The surface this binder covers is mostly β-sheet, where aromatic side chains lie among charged ones, together with the neighbouring loops and helices. It belongs to the OCT domain of the GTPase Obg from Mesomycoplasma hyopneumoniae.

The target sequence: IEFNLKAPFLIKSRNNGFFEITGELIQKIIQKIPLNSQENILRFNAKVKKIGLWDELIKKGIKPGDLVRIYEFEFHWN

The starting minibinder, 79 residues long: MNFSIRRIGKGNYFLDFGFLWEVLAKGSPRRISVAELRRAIRITRKLLREAPDASPLHRRILREDLRYFREALRERLAQ

A model of the two together, with the target as the first chain:
Amino acid sequence: IEFNLKAPFLIKSRNNGFFEITGELIQKIIQKIPLNSQENILRFNAKVKKIGLWDELIKKGIKPGDLVRIYEFEFHWN
Amino acid sequence: MNFSIRRIGKGNYFLDFGFLWEVLAKGSPRRISVAELRRAIRITRKLLREAPDASPLHRRILREDLRYFREALRERLAQ
């Protein structure tokens, strides 16, 4: 049984410059804050910043221009 | 904060990506059942068809994943 998704968030680097983010807490945040408006994007950013997701991406070596995917959403870092 | 966050398509793909992530996390196609391989192929084809706004890198990775699943399935069916 897969329990690796029970961590608050998990970061997987696939190929240079591509980061996938999953995890039970991220899943719950996206379900409650749909990324379909600028207001909700700001709310999402505040939540994931508070739990340290951005800091952990920096620790993993993310650089400007790298692609981040959170389920069906994607964006380029900075 | 100014993110250019983009949905990769119009559908709700939350469970689709979750399933693919869990299947790929197994690390070896031998650990993925035939039923899981068939479902992974169907989902990956769906994402490639319905997610025209995904970045070129993301679409390339989806195509690589599709190839991986198809090769694994072909090997299983050829045993």

Nothing here is measured in a lab: structures and outcomes alike are computed predictions. Every swap is made in the binder, starting from the running best, and the residues it touches are the target's.

The first design is Phe14→Ala + Gly18→Asp, both in helix 1. The starting binder cannot be placed reliably on the target, so the old residues have no assignable partners. Predicted affinity improves greatly, and this becomes the running best. Both new residues rest against target Tyr71, and Asp18 hydrogen-bonds to it and to Thr22. Less bulk at 14 and a hydrogen-bond acceptor at 18 may together let the helix settle.

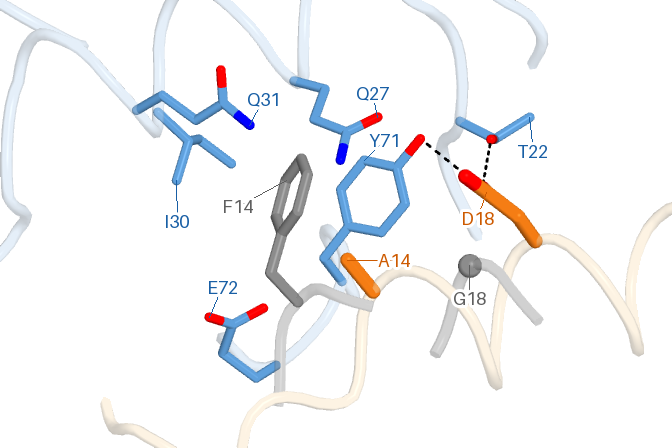
Phe14→Ala + Gly18→Asp near target Thr22, Gln27 and Tyr71, with old side chains gray, new ones orange and target residues blue. Here and below, any dashes link polar atoms that lie close in one sampled model; a bond that most other predictions lack is treated as absent in the text.

Next is Trp21→Met + Ala51→Met. Trp21 lies across target Leu10, Ile11, Lys12, Glu20 and Thr22, while Ala51, in a loop, has no consistent partner. Modelled binding is judged far better, and both swaps are kept. Met21 covers the same patch except Ile11, and Met51 reaches Glu72. Binder Ala14 picks up Gln27, while Asp18 loses its bond to Thr22. A flexible chain may fit this sheet better than a rigid indole, though either swap could be responsible.

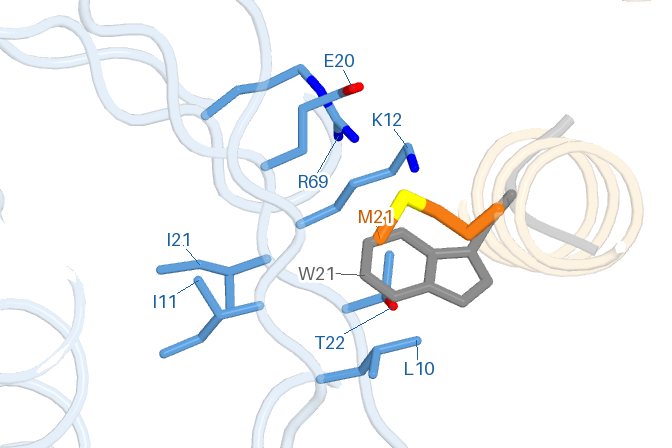
Trp21→Met beside target Leu10, Lys12, Glu20 and Thr22.

In Phe3→Met + Glu22→Arg + Ile61→Met, the outgoing Phe3 touches target Ile41 and Phe75, Glu22 has no lasting contact, and Ile61, in helix 3, touches target Phe18. The result is predicted to be a tighter binder and becomes the running best. Met3 only grazes Gln38, Arg22 finds no steady partner, and Met61 spans target Arg14 and Phe18. Elsewhere, binder Ile5 gains Leu35 and Ser55 hydrogen-bonds to Glu74, so the benefit may be partly indirect.

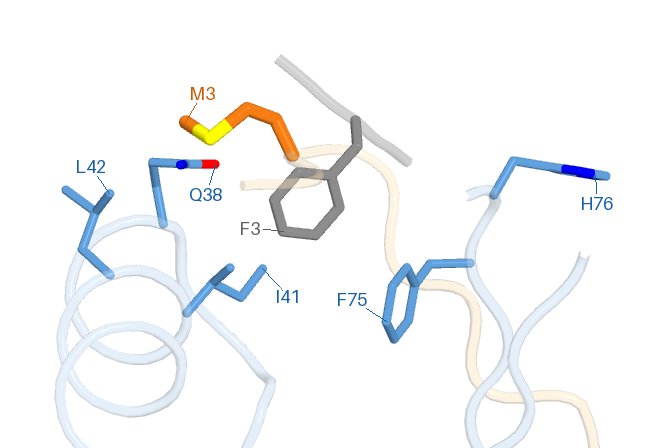
Phe3→Met near target Gln38, Ile41 and Phe75.

Ile5→Leu + Phe17→Asp changes a loop residue nestled among target Leu35, Ile41, Phe73 and Phe75, and a helix 1 ring lying against Arg69 and Tyr71. In the model, the pair seems to hurt binding badly, and it is dropped. Leu5 loses Ile41, while Asp17 keeps Tyr71 and forms a salt bridge with Arg69. Binder residues 18, 21 and 24 all shed contacts, suggesting that the ion pair cannot seat the helix as the ring does.

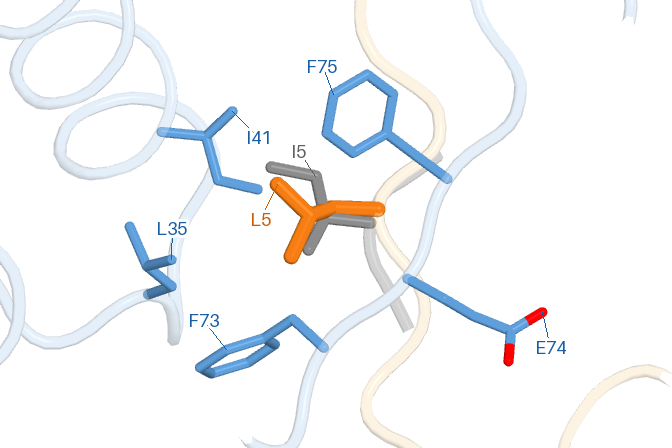
Ile5→Leu among target Leu35, Ile41, Phe73 and Phe75.

Asp18→Glu + Met21→Asp + Ser28→Asn alters the hydrogen-bond partner of target Tyr71, the methionine on the sheet, and a loop serine without a regular contact. Our model suggests that this strongly hinders recognition, so none is kept. Glu18 bonds to Tyr71 and Gln27, and Asn28 stays unengaged. Asp21 gives up the methionine's packing and puts a negative charge beside target Glu20, which is the likeliest cause.

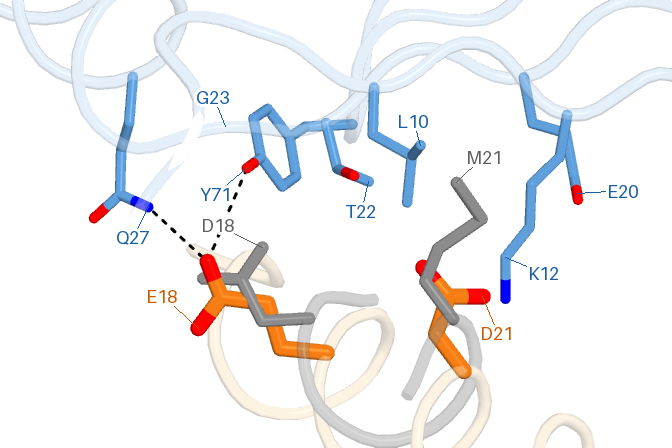
Met21→Asp + Asp18→Glu near target Glu20, Thr22, Gln27 and Tyr71.

Asp18→Ala + His58→Tyr replaces the aspartate on target Tyr71 and a helix 3 histidine that touches target Phe18 and Arg69 and hydrogen-bonds to Glu74. According to the prediction, the binder becomes far worse at holding the target, and the running best stands. Tyr58 keeps the packing but not the bond, and Ala18 leaves Tyr71. Losing polar anchors on both helices plausibly explains the result.

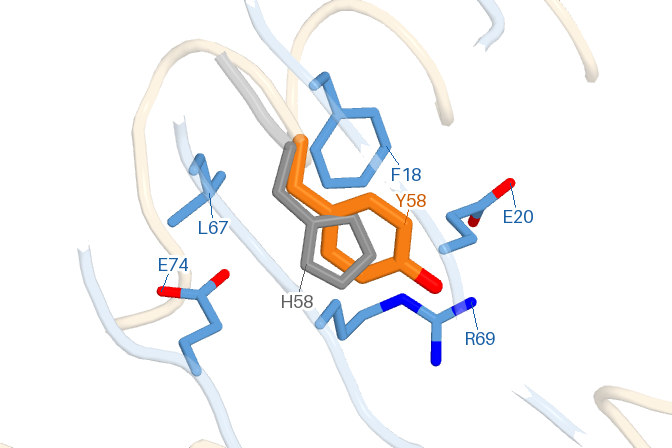
His58→Tyr beside target Phe18, Arg69 and Glu74.

In Met1→Thr + Met3→Phe + Leu57→Phe, the old residues respectively touch target Asn45, brush Gln38 and lean on Phe18. Predicted affinity weakens sharply, and the design is set aside. Thr1 makes a backbone hydrogen bond to Gln38, Phe3 meets Ile41, Asn45 and Phe75, and Phe57 adds Asn16. Binder Ser55, however, loses its packing on Leu67 and a hydrogen bond to Glu74, which may outweigh those gains.

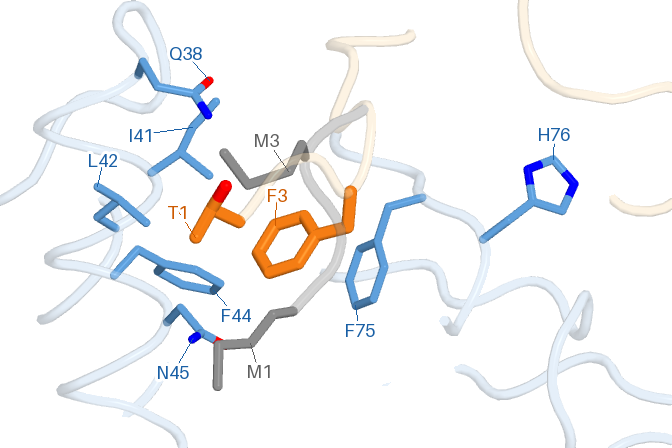
Met3→Phe + Met1→Thr near target Gln38, Ile41, Asn45 and Phe75.

Gly9→His + Ala14→Trp + Asp65→Leu replaces a loop glycine skimming target Glu72, the alanine against Gln27 and Tyr71, and a helix 3 salt bridge to target Arg14. Computed binding is judged far worse, and the swaps are discarded. The binder no longer docks convincingly, so there are no new contacts to read. Crowding by tryptophan and loss of the salt bridge are both reasonable suspects.

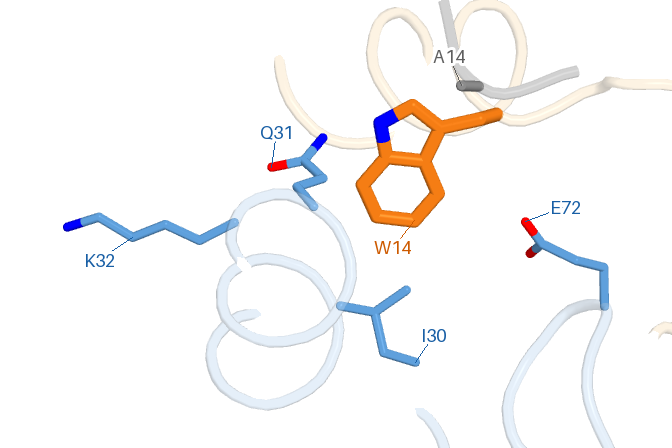
Ala14→Trp near target Ile30, Gln31, Lys32 and Glu72, with the old binder laid onto the new pose.

Ile5→Leu + Met21→Trp revisits the hydrophobic cluster around target Ile41 and the sheet patch around Leu10 and Lys12. The model gives a looser binder, which is not kept. Leu5 again misses Ile41. Trp21 adds target Ile11 and Ile21, but binder Ala14 loses Gln27 and Leu24 loses Lys12. The larger ring may shift helix 1, though the leucine could share the blame.

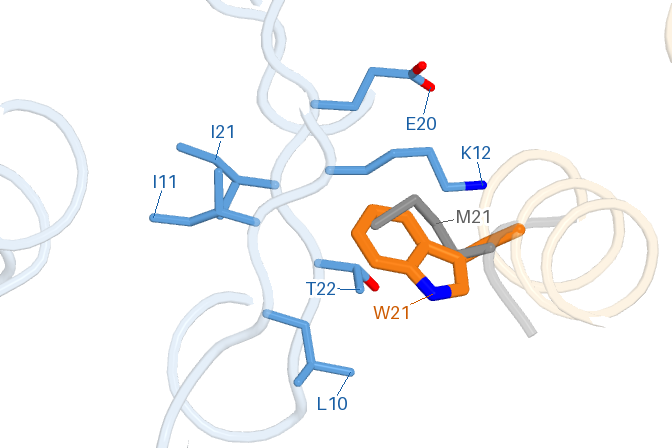
Met21→Trp over target Leu10, Ile11, Lys12, Glu20 and Ile21.

With Arg7→Thr + Ala14→Leu, the old loop arginine lies on target Phe73 and the alanine on Gln27 and Tyr71. This seems to hurt predicted binding severely, so the running best is unchanged. Thr7 retains Phe73, and Leu14 extends to Gln31. No contact disappears, leaving the size of the drop unexplained.

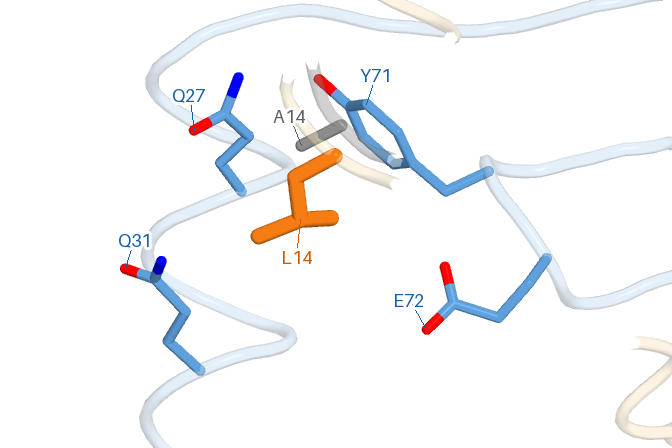
Ala14→Leu beside target Gln27, Gln31 and Tyr71.

Then comes Ile8→Val + Asp18→Ala + Met61→Phe. Ile8 pairs backbone to backbone with target Glu72 and touches Glu74, Asp18 bonds to Tyr71, and Met61 lies on target Arg14 and Phe18. Our model suggests that recognition is probably hindered, and the swaps are not adopted. Val8 preserves the isoleucine's contacts and Phe61 adds Asn15, so suspicion falls on the lost bond to Tyr71.

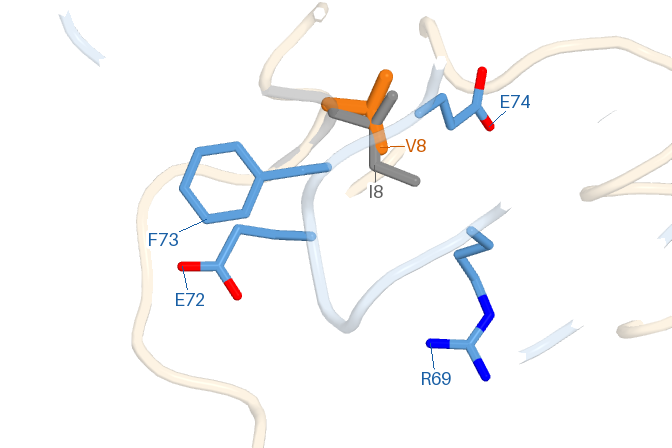
Ile8→Val beside target Glu72, Phe73 and Glu74.

Ser4→Val + Leu57→Arg + Met61→Phe changes a loop serine that brushes target Glu74 and Phe75, and two helix 3 residues on target Phe18. The binder is predicted to hold the target about as well as before, and the running best stays. Val4 remains peripheral, Arg57 hydrogen-bonds to the backbone of Asn16 and Gly17, and Phe61 reaches Asn15. Both helix residues still touch Phe18, which may be what matters here.

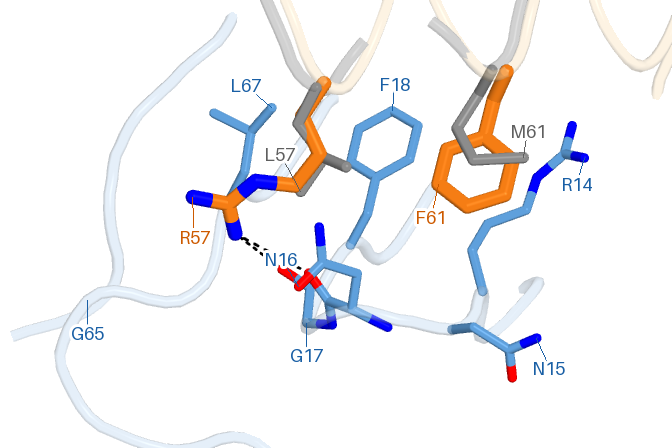
Leu57→Arg + Met61→Phe near target Arg14, Asn15, Asn16, Gly17 and Phe18.

Ile5→Met + Met61→Trp alters the residue in the target's Leu35 and Ile41 cluster and the one over its Arg14 and Phe18. Predicted affinity is left about as it is, and neither swap is carried forward. Met5 keeps all the isoleucine's partners and adds Phe44, while Trp61 adds a hydrogen bond to the backbone of Asn15. Both sites appear to accept longer side chains without rewarding them.

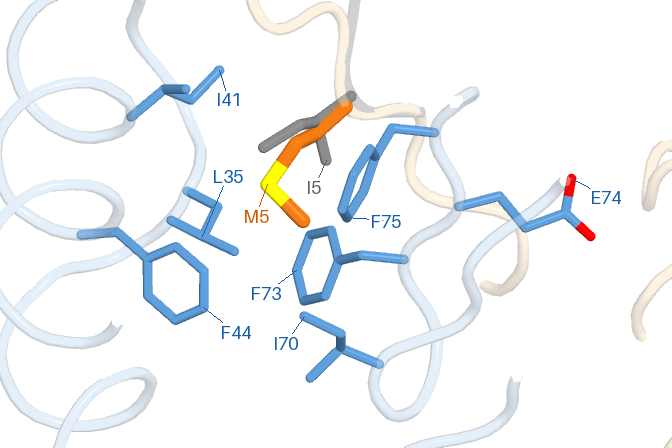
Ile5→Met among target Leu35, Ile41, Phe44, Phe73 and Phe75.

Ala14→Ile + Phe17→Thr replaces two neighbours of target Tyr71, which also touch Gln27 and Arg69 respectively. Modelled binding is judged worse, and the pair is dropped. Ile14 reaches Gln31, Thr17 hydrogen-bonds to Arg69, and binder Leu24 slips off Lys12. As with aspartate, a small polar residue at 17 may be a poor substitute for a ring against the arginine.

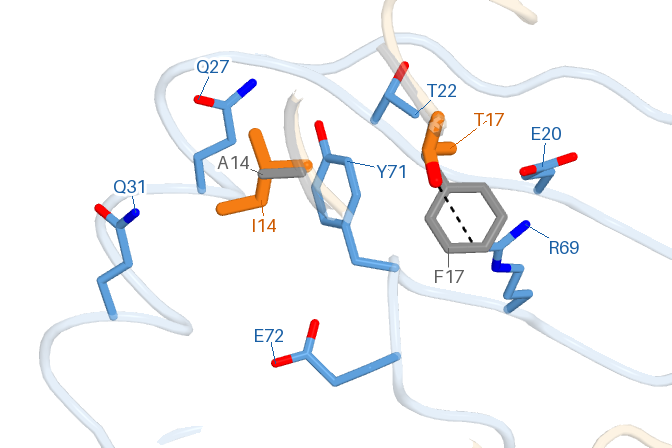
Phe17→Thr + Ala14→Ile near target Gln27, Gln31, Arg69 and Tyr71.

In Met1→Asn + Ala14→Ile, the old methionine touches target Asn45 and the alanine Gln27 and Tyr71. The result is predicted to be about as tight a binder as the running best, which it does not replace. Asn1 hydrogen-bonds to the backbone of Asn78, and Ile14 keeps the alanine's partners. Isoleucine thus seems tolerable, pointing to Thr17 in the previous design, unless Asn1 is masking a cost.

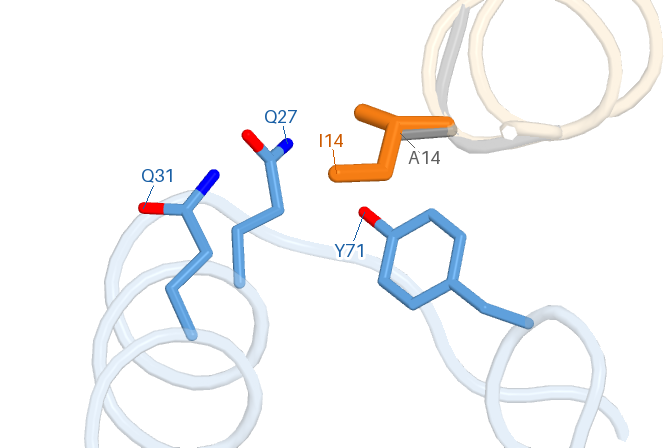
Ala14→Ile beside target Gln27, Gln31 and Tyr71.

The best design overall is the third, predicted to bind far better than the start. It carries Phe3→Met + Phe14→Ala + Gly18→Asp + Trp21→Met + Glu22→Arg + Ala51→Met + Ile61→Met.

Its sequence: MNMSIRRIGKGNYALDFDFLMRVLAKGSPRRISVAELRRAIRITRKLLREMPDASPLHRRMLREDLRYFREALRERLAQ

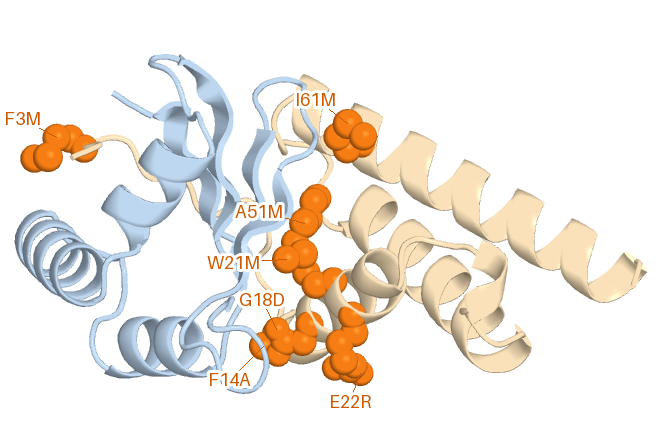
The whole final complex, with the target pale blue, the binder pale orange and side chains that differ from the start as orange spheres.

No swap is tested alone, so the preferences at each position are inferred. On the binder's helix 1, the predictions favor a compact Ala14, an aromatic Phe17 and a hydrogen-bonding Asp18 around target Tyr71, followed by flexible, nonpolar Met21 on the sheet and Leu24 against target Lys12. In the N-terminal loop, they favor isoleucine or methionine at 5 in the hydrophobic cluster, with the backbones of residues 6 and 8 paired to target Glu74 and Glu72. Further along, they favor binder Ser55 and His58 bonded to Glu74, Asp65 paired with target Arg14, and side chains at 57 and 61 that cover target Phe18, with considerable latitude in kind. The swaps to avoid are those to leucine at 5, tryptophan and perhaps leucine at 14, small polar residues at 17, alanine at 18, aspartate or tryptophan at 21, and tyrosine at 58.